# Designing a nanobody against antibiotic biosynthesis monooxygenase

The target is antibiotic biosynthesis monooxygenase.

Target sequence: MGVIRLSGTMTCAPHEIDIARAALPEHIRLSRAEPGCLSFDVTETAPGVFAVTESFADRAAFDAHQTRTRASDWWRATGHMPREFTVTEG

Starting nanobody, numbered sequentially along the chain: EVQLLESGGGEVQPGGSLRLSCAASGFTFSDYAMSWYRQAPGKQREWVSTILRSGRTFYAESVKGRFTISRDNAKNTLYLQMSSLRAEDTAVYYCAKQGYPGIDIINSEWGIDYWGQGTLVTVKP

Predicted complex (target, then binder):
């Protein structure tokens, strides 16, 4: 059991960019406050392309993050948007 | 209850083709990335291919250009079209469901929550 690392991109349509931008700061704030969140960064690298990097102390912390995220305003606004992630544990 | 039922395996000559199917039920199929894995006798299970919710596809280097993964969300079915089969492709092939909706994990058993029973593909000399 080791650190869970997630990286990749989330992308959205041009008409959705403002919605994603508006919801992102609170998602970052809440994620960084979670027990076991070691790092959490989301950066818009091009219009509608969001680079995501995250790390969590263990599987339990990662799972708690996923549960909170699915119940969040962030998920309601962005959960349908395409995501391509790699996850490692080590 | 989640079910993944593979079919389409069998014996085939080298250079031949097979199409595997995985009928899925018990979950919203279109919300999850889906993968194929395989396990040859005495070896570790290895990743073969993944198709994301968006339809984008990824392949292990050993099968690129020979295998094609696809999905039919209306029929809740995952497919693997295999061509140019080789003896090294002999294995039990498993359909696998990613357990995290909205996280498309490409090439790791990490996060897989359900596996099918498998279907045997045998490539004969």
């Amino acid at each position: 059991m080791g650190v869970i690392r997630l990286s990749g991109t989330m992308t959205c349509a041009p008409h959705e960019i403002d919605i994603a931008r508006a919801a992102l700061p609170e998602h970052i704030r809440l994620s960084r406050a979670e027990p076991g969140c070691l790092s959490f960064d989301v950066t818009e690298t091009a219009p509608g392309v969001f680079a995501v990097t995250e790390s969590f102390a263990d599987r339990a912390a990662f799972d708690a993050h996923q549960t909170r995220t699915r119940a969040s305003d962030w998920w309601r606004a962005t959960g349908h948007m395409p995501r391509e992630f790699t996850v490692t544990e080590g | 209850e989640v079910q993944l039922l593979e079919s389409g395996g069998g014996e085939v000559q080298p250079g031949g083709s097979l199409r595997l199917s995985c009928a899925a039920s018990g979950f919203t199929f279109s919300d999850y990335a889906m993968s194929w894995y395989r396990q040859a006798p005495g070896k570790q299970r290895e990743w073969v291919s993944t198709i994301l919710r968006s339809g984008r596809t990824f392949y292990a280097e050993s099968v690129k250009g020979r295998f094609t993964i696809s999905r039919d969300n209306a029929k809740n079915t995952l497919y693997l079209q295999m061509s140019s089969l080789r003896a090294e492709d002999t294995a039990v092939y498993y359909c696998a469901k990613q357990g995290y909706p909205g996280i498309d994990i490409i090439n790791s058993e990490w996060g897989i929550d359900y596996w099918g029973q498998g279907t045997l593909v045998t490539v004969k000399p």

Every structure and binding outcome here is computed rather than measured.

## Design 1

Problem: In the binder's CDR3 loop, Q98 has no steady contact and D104 pairs backbones with target F85. Binder W110 lies against target I4, R59, F62, V87 and E89, hydrogen bonding to E89. Would Q98A/D104N/W110F be worth keeping for binding?

Solution: No, predicted binding declines, and the starting nanobody remains the parent. The variant cannot be placed reliably on the target, so its contacts offer no explanation.

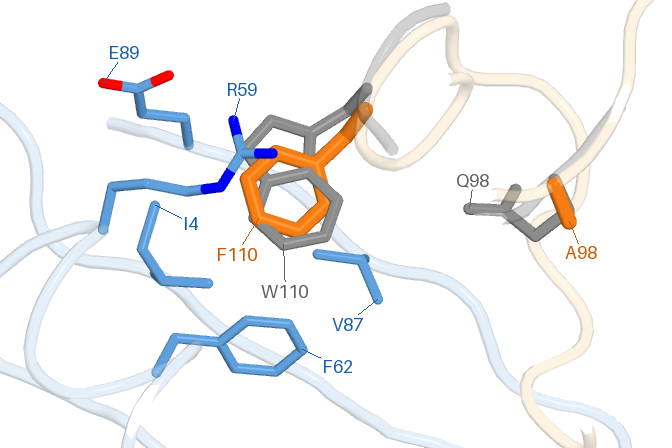
W110F and Q98A with target I4, R59, F62, V87 and E89, showing old side chains in gray, new ones in orange and target residues in blue. In every panel, a dashed line is a polar contact in that particular model; a bond that most other predictions lack is treated as absent in the text.

## Design 2

Problem: Binder L52, in CDR2, rests against target E84, while binder D104 pairs with neighboring target F85. Consider L52S/D104N. Does it raise, lower or preserve binding?

Solution: It raises predicted binding and becomes the parent. Binder S52, S54 and N104 hydrogen bond to target E84. The pose shifts, pairing the backbone of binder G102 with target F85 and that of N104 with both F85 and V87, though binder Y100 and P101 lose some helix contacts. Replacing a greasy group and a negative charge with neutral hydrogen bond donors probably suits acidic E84.

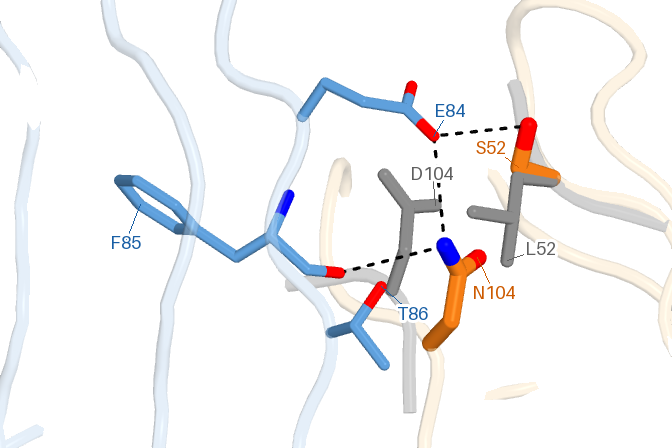
D104N and L52S with target E84, F85 and T86, the old binder laid onto the new pose.

## Design 3

Problem: Binder R53 and R56 only graze the region around target E84, and binder G102 pairs with target F85. Is R53Q/R56Y/G102D a good or bad idea for binding?

Solution: A bad idea; predicted binding drops sharply. Binder Y56 meets target P82, Q53 has no steady partner, and D102 touches target W75 but loses the backbone bond. That loss may matter, as may removing positive charge near target E84.

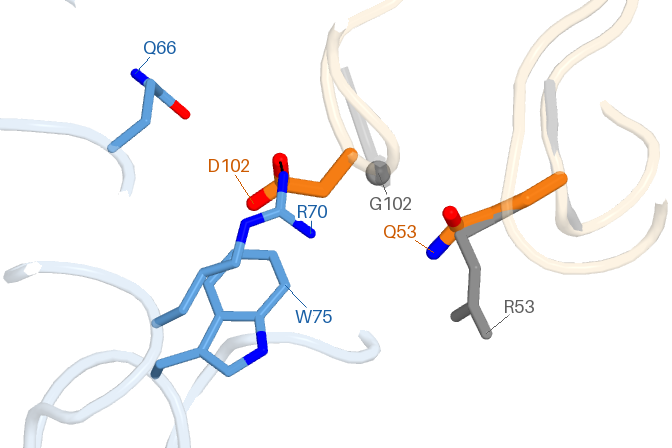
G102D and R53Q with target Q66, R70 and W75, the old binder laid onto the new pose.

## Design 4

Problem: Binder Y100 lies against target F62 and Q66 and hydrogen bonds to D63, while binder P101 brushes target R70. Is the Y100S/P101W variant a stronger binder?

Solution: No, it is predicted to be much weaker, with no dependable pose. Serine may be too short to reach the helix, or tryptophan may reshape the loop.

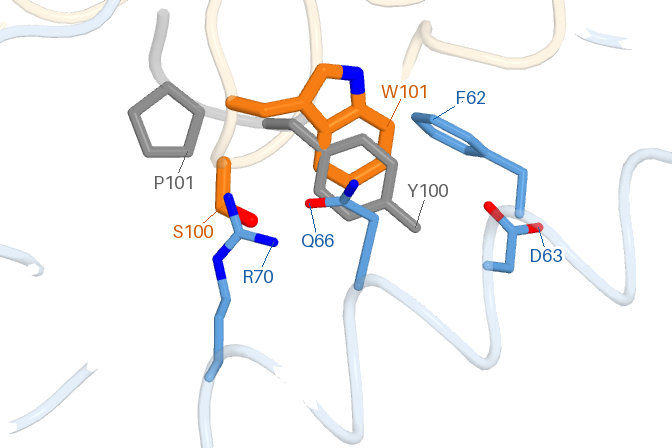
Y100S and P101W laid onto the parent's pose, with target F62, D63, Q66 and R70.

## Design 5

Problem: Binder Q98 has no steady partner, and Y100 contacts target F62, D63 and Q66. Binder W110 covers target I4, R59, F62, D63 and V87. Could Q98A/Y100R/W110F give a tighter hold?

Solution: Yes, a far tighter predicted hold, making this the parent. Binder R100 hydrogen bonds to target Q66 and lies against R70 despite their like charges. Binder F110 covers target I4, R59, F62 and D63, while A98 stays uninvolved. Binder R53 gains a salt bridge to target E84 as S52 and S54 release it.

Q98A and W110F also appear in design 1, so the difference probably lies in Y100R, the inherited L52S, or the combination.

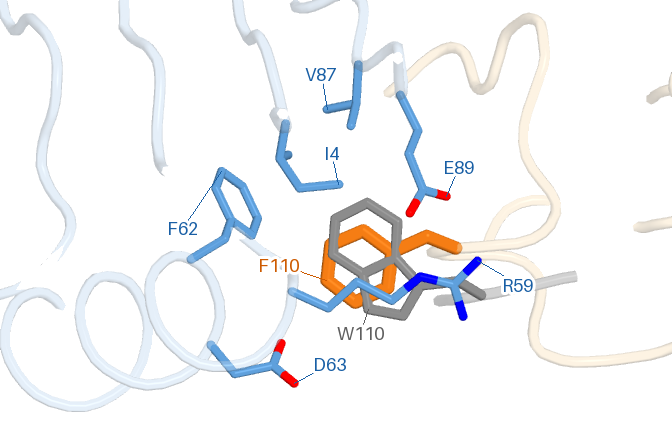
W110F with target I4, R59, F62, D63, V87 and E89.

## Design 6

Problem: Binder I103 rests on target F85, and binder S108 hydrogen bonds to target E89. If I103R/S108D were adopted, would it be worth keeping?

Solution: No, predicted binding declines steeply, and no reliable pose emerges. Aspartate may repel target E89 where serine bonds to it, though this design cannot separate the two substitutions.

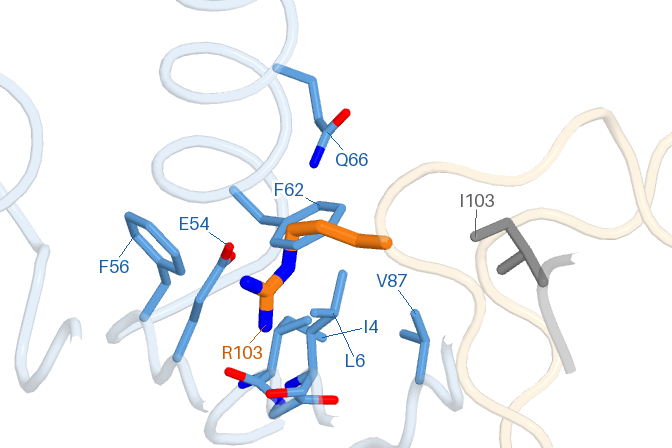
I103R laid onto the parent's pose, with target residues including L6, F62, Q66 and V87.

## Design 7

Problem: Binder R53 bonds to the backbone of target R83 and forms a salt bridge with E84. Binder N107 and S108 hydrogen bond to target E89. Does R53Y/N107H/S108L raise, lower or preserve binding?

Solution: It greatly lowers predicted binding and leaves the pose uncertain. Tyrosine cannot form a salt bridge and leucine's side chain cannot hydrogen bond, so polar anchors at both ends of the target strand are probably lost.

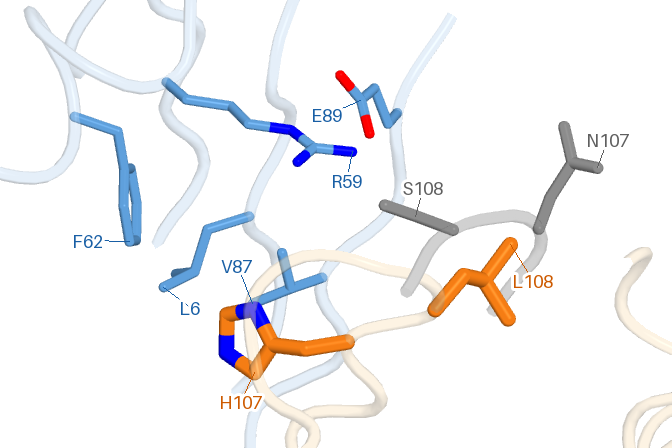
S108L and N107H laid onto the parent's pose, with target L6, R59, F62, V87 and E89.

## Design 8

Problem: Binder G102 pairs with target F85. Binder N104 pairs with target F85 and V87 and hydrogen bonds to T86. G102E/N104E: good idea or bad idea?

Solution: Bad idea; computed binding drops heavily, without a trustworthy pose. Placing two negative charges near target E84 is a plausible cause.

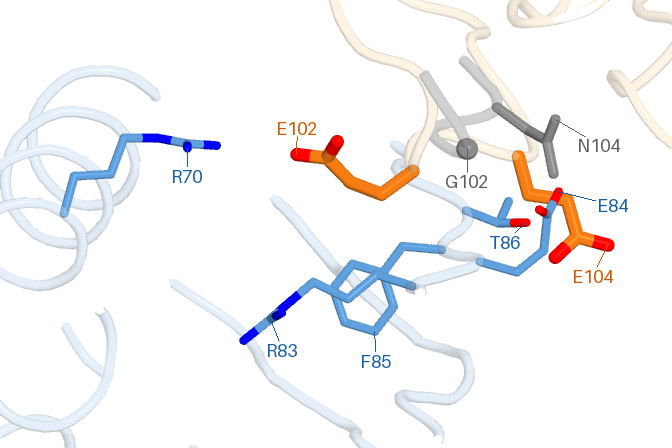
N104E and G102E laid onto the parent's pose, with target R70, R83, E84, F85 and T86.

## Design 9

Problem: Binder F58 grazes target T86, binder N104 bonds along target F85 to V87, and binder S108 bonds to target E89. Is the F58H/N104T/S108H variant a stronger binder?

Solution: No, it is modelled as far weaker and has no settled placement. Branched threonine and bulky histidine may fail to reproduce the original hydrogen bonds, but no single cause is isolated.

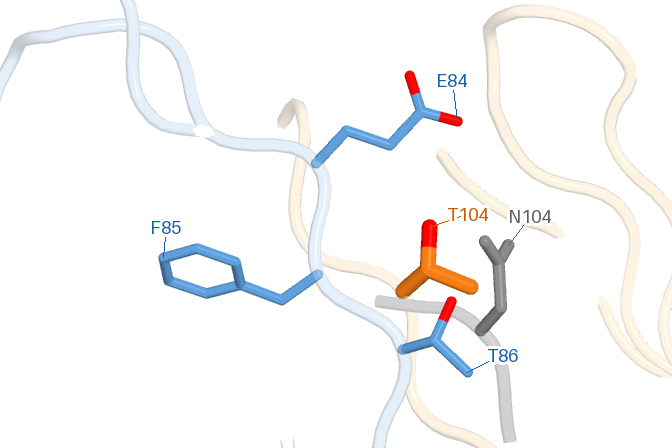
N104T with target E84, F85 and T86.

## Design 10

Problem: Binder R100 bonds to target Q66 beside positively charged R70, and binder F110 covers target I4, R59, F62 and D63. Could R100E/F110R tighten the hold?

Solution: No, the predicted hold is much looser. Salt bridges form from binder E100 to target R70 and from binder R110 to target D63, but these positions lose contact with target Q66, I4 and R59. The new charge pairs apparently cannot replace the aromatic packing and hydrogen bonding given up.

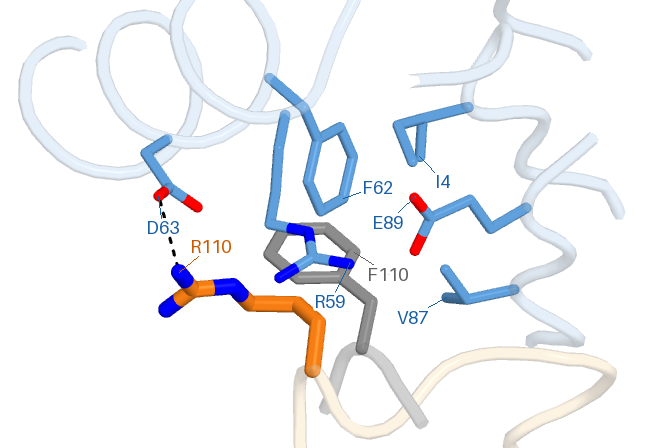
F110R with target I4, R59, F62, D63, V87 and E89.

## Design 11

Problem: Besides pairing backbones, binder N104 uses its side chain to bond to target F85 and T86. Binder F110 covers the patch around target F62. Would N104G/F110Q be worth keeping?

Solution: No, predicted binding declines sharply. Binder G104 retains only the backbone pairing with target F85 and V87, and Q110 touches only target R59. Strand pairing seems insufficient without support from side chains.

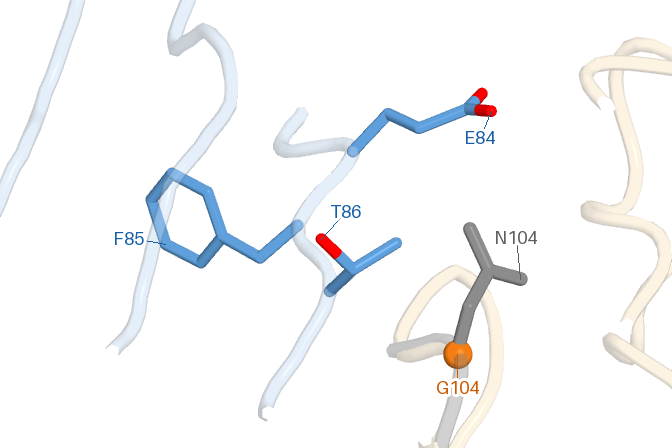
N104G with target E84, F85 and T86.

## Design 12

Problem: Binder I103 touches target F85, and binder N107 bonds to the backbone of target E89. Consider I103L/N107D. Does it raise, lower or preserve binding?

Solution: It lowers predicted binding greatly. Binder L103 reaches both target F85 and V87, but D107 scarcely meets target E89, and binder N104 switches a hydrogen bond from target T86 to E84. Aspartate lacks asparagine's donor group and may repel E89, which could outweigh the added packing.

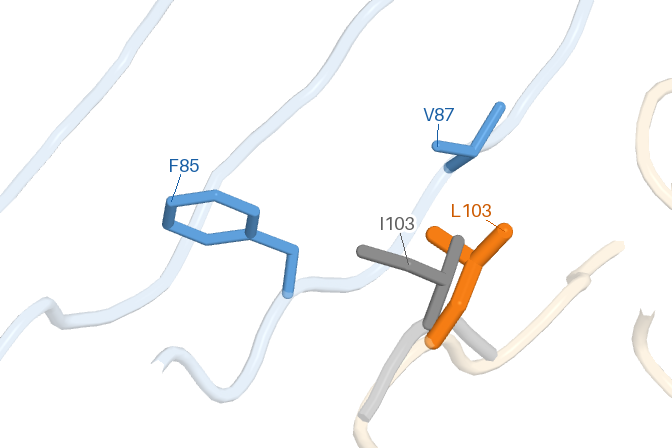
I103L with target F85 and V87.

## Design 13

Problem: Binder G102 meets target F85 through its backbone alone, while binder N104 bonds to target F85, T86 and V87. Is G102F/N104H a good or bad idea?

Solution: A bad idea; expected binding drops steeply. Strand pairing survives, binder F102 lies against target W75, R83 and F85, and H104 still bonds to target T86. Other salt bridges appear, but binder R53 loses its bonds to target R83 and E84, and binder N107 its bond to target E89. The contacts give no clear explanation, though the extra bulk may displace those anchors.

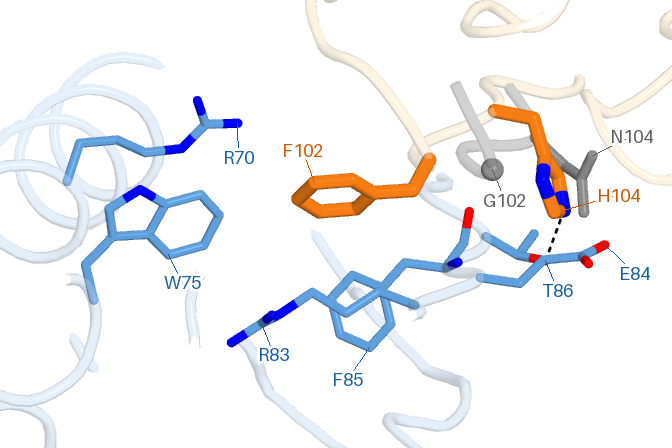
N104H and G102F with target R70, W75, R83, E84, F85 and T86.

## Design 14

Problem: Binder R53 holds target R83 and E84, and binder G102 pairs with target F85. Binder I106 pairs with target V87 while resting on T86 and T88. Is R53N/G102A/I106T a stronger binder?

Solution: No, it is predicted to be far weaker, and its pose is unresolved. Lost charge at binder position 53, reduced flexibility at 102 and less nonpolar surface at 106 could each contribute.

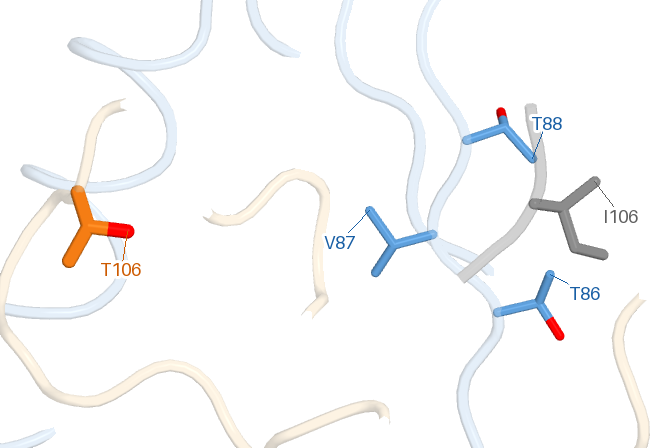
I106T laid onto the parent's pose, with target T86, V87 and T88.

## Design 15

Problem: Binder G102 and N107 bond to the target backbone at F85 and E89 respectively, and binder F110 covers the target F62 patch. Could G102Y/N107K/F110T give a tighter hold?

Solution: No, the computed hold is far looser, with no credible placement. Larger side chains may disturb the strand, and threonine is probably too small to cover the patch.

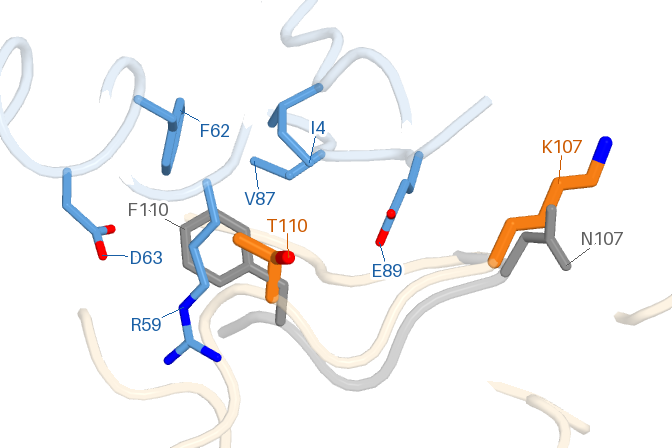
F110T and N107K with target I4, R59, F62, D63, V87 and E89.

## Design 16

Problem: Binder I103 sits against target F85, while binder E109 has no steady partner. If I103R/E109D were adopted, would it be worth keeping?

Solution: Yes, predicted binding improves, and this becomes the parent. Binder R103 hydrogen bonds to target Q66 and lies against V87, while binder D109 forms a salt bridge with target R59. These gains apparently outweigh the nearby like charges of target R70 and E89. Neither substitution earns sole credit, but the tolerance of I103R here points to S108D as the likely liability in design 6.

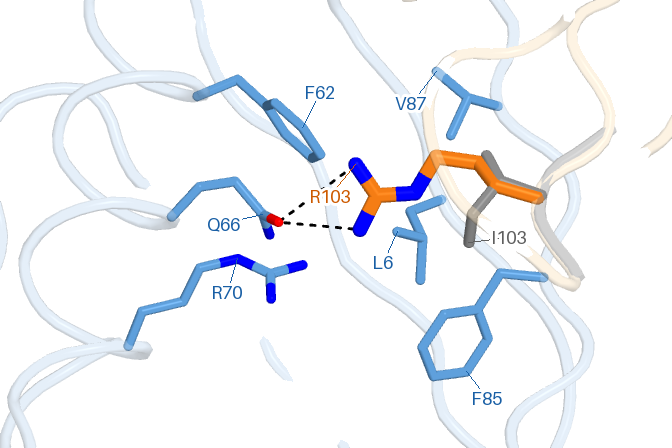
I103R with target L6, F62, Q66, R70, F85 and V87.

## Design 17

Problem: The side chain of binder N104 bonds to target F85 and T86, and binder N107 bonds to target E89. Does N104M/N107H raise, lower or preserve binding?

Solution: It lowers predicted binding. Binder M104 keeps the backbone pairing and touches target T86 but loses the side chain hydrogen bonds, and H107 only skims target E89. Small amides appear to fit this strand better.

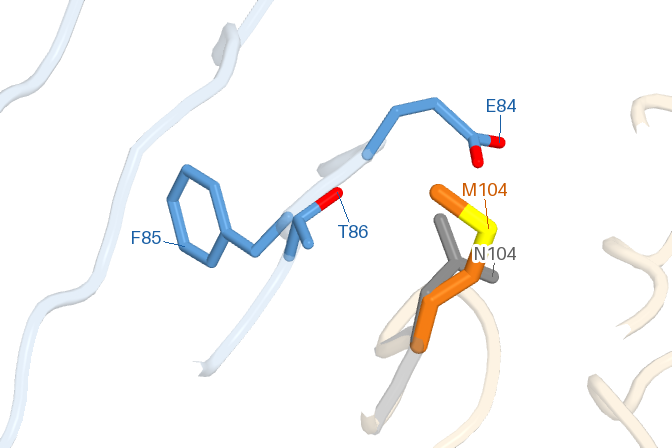
N104M with target E84, F85 and T86.

## Design 18

Problem: Binder R53 holds target R83 and E84, binder R100 lies against target R70, and binder S108 bonds to target E89. R53L/R100S/S108D: good idea or bad idea?

Solution: Bad idea; predicted binding drops sharply, and no pose is dependable. Leucine cannot keep the salt bridge, serine may not reach target R70, and aspartate may again repel target E89.

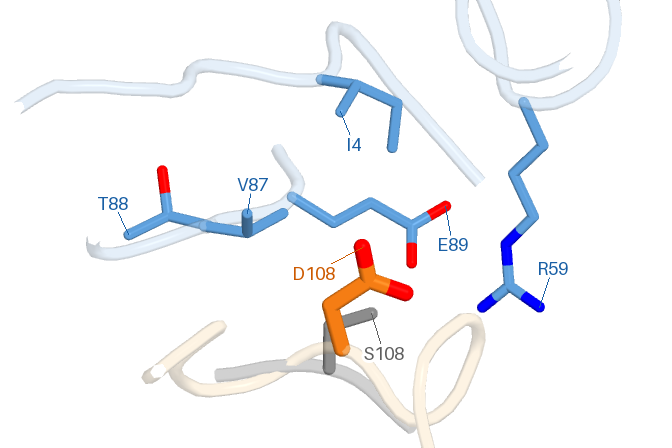
S108D laid onto the parent's pose, with target I4, R59, V87, T88 and E89.

## What this target wants

The best is design 16, which carries L52S/Q98A/Y100R/I103R/D104N/E109D/W110F. It is predicted to bind far better than the starting nanobody, with a confidently modelled interface.

Final sequence: EVQLLESGGGEVQPGGSLRLSCAASGFTFSDYAMSWYRQAPGKQREWVSTISRSGRTFYAESVKGRFTISRDNAKNTLYLQMSSLRAEDTAVYYCAKAGRPGRNIINSDFGIDYWGQGTLVTVKP

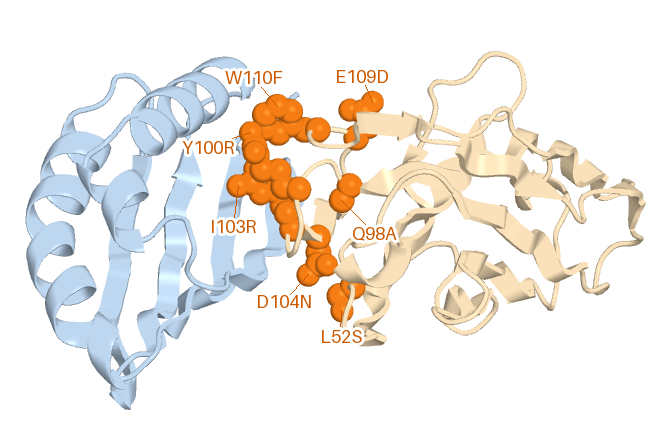
The whole final complex, with the target pale blue, the binder pale orange and side chains that differ from the start as orange spheres.

The predictions favor a CDR3 that runs alongside the target strand, pairing the backbones of binder G102, N104 and I106 with target F85 and V87. They favor glycine at 102, a neutral amide at 104 and a nonpolar side chain at 106. Positively charged binder R53 secures one end at target E84, while small, neutral, polar N107 and S108 secure the other at target E89.

Toward the helices, the predictions favor aromatic binder F110 over target I4, R59, F62 and D63, arginines at binder positions 100 and 103 near target R70 and Q66, and a short acid at 109 for target R59.

They disfavor acids at binder positions 102, 104, 107 and 108, added bulk at 102, polar replacements for F110, and loss of R53. Because the substitutions come in groups, each preference is an inference. Overall, the predictions favor keeping the strand's hydrogen bonds and the aromatic patch intact over trading them for new packing or salt bridges.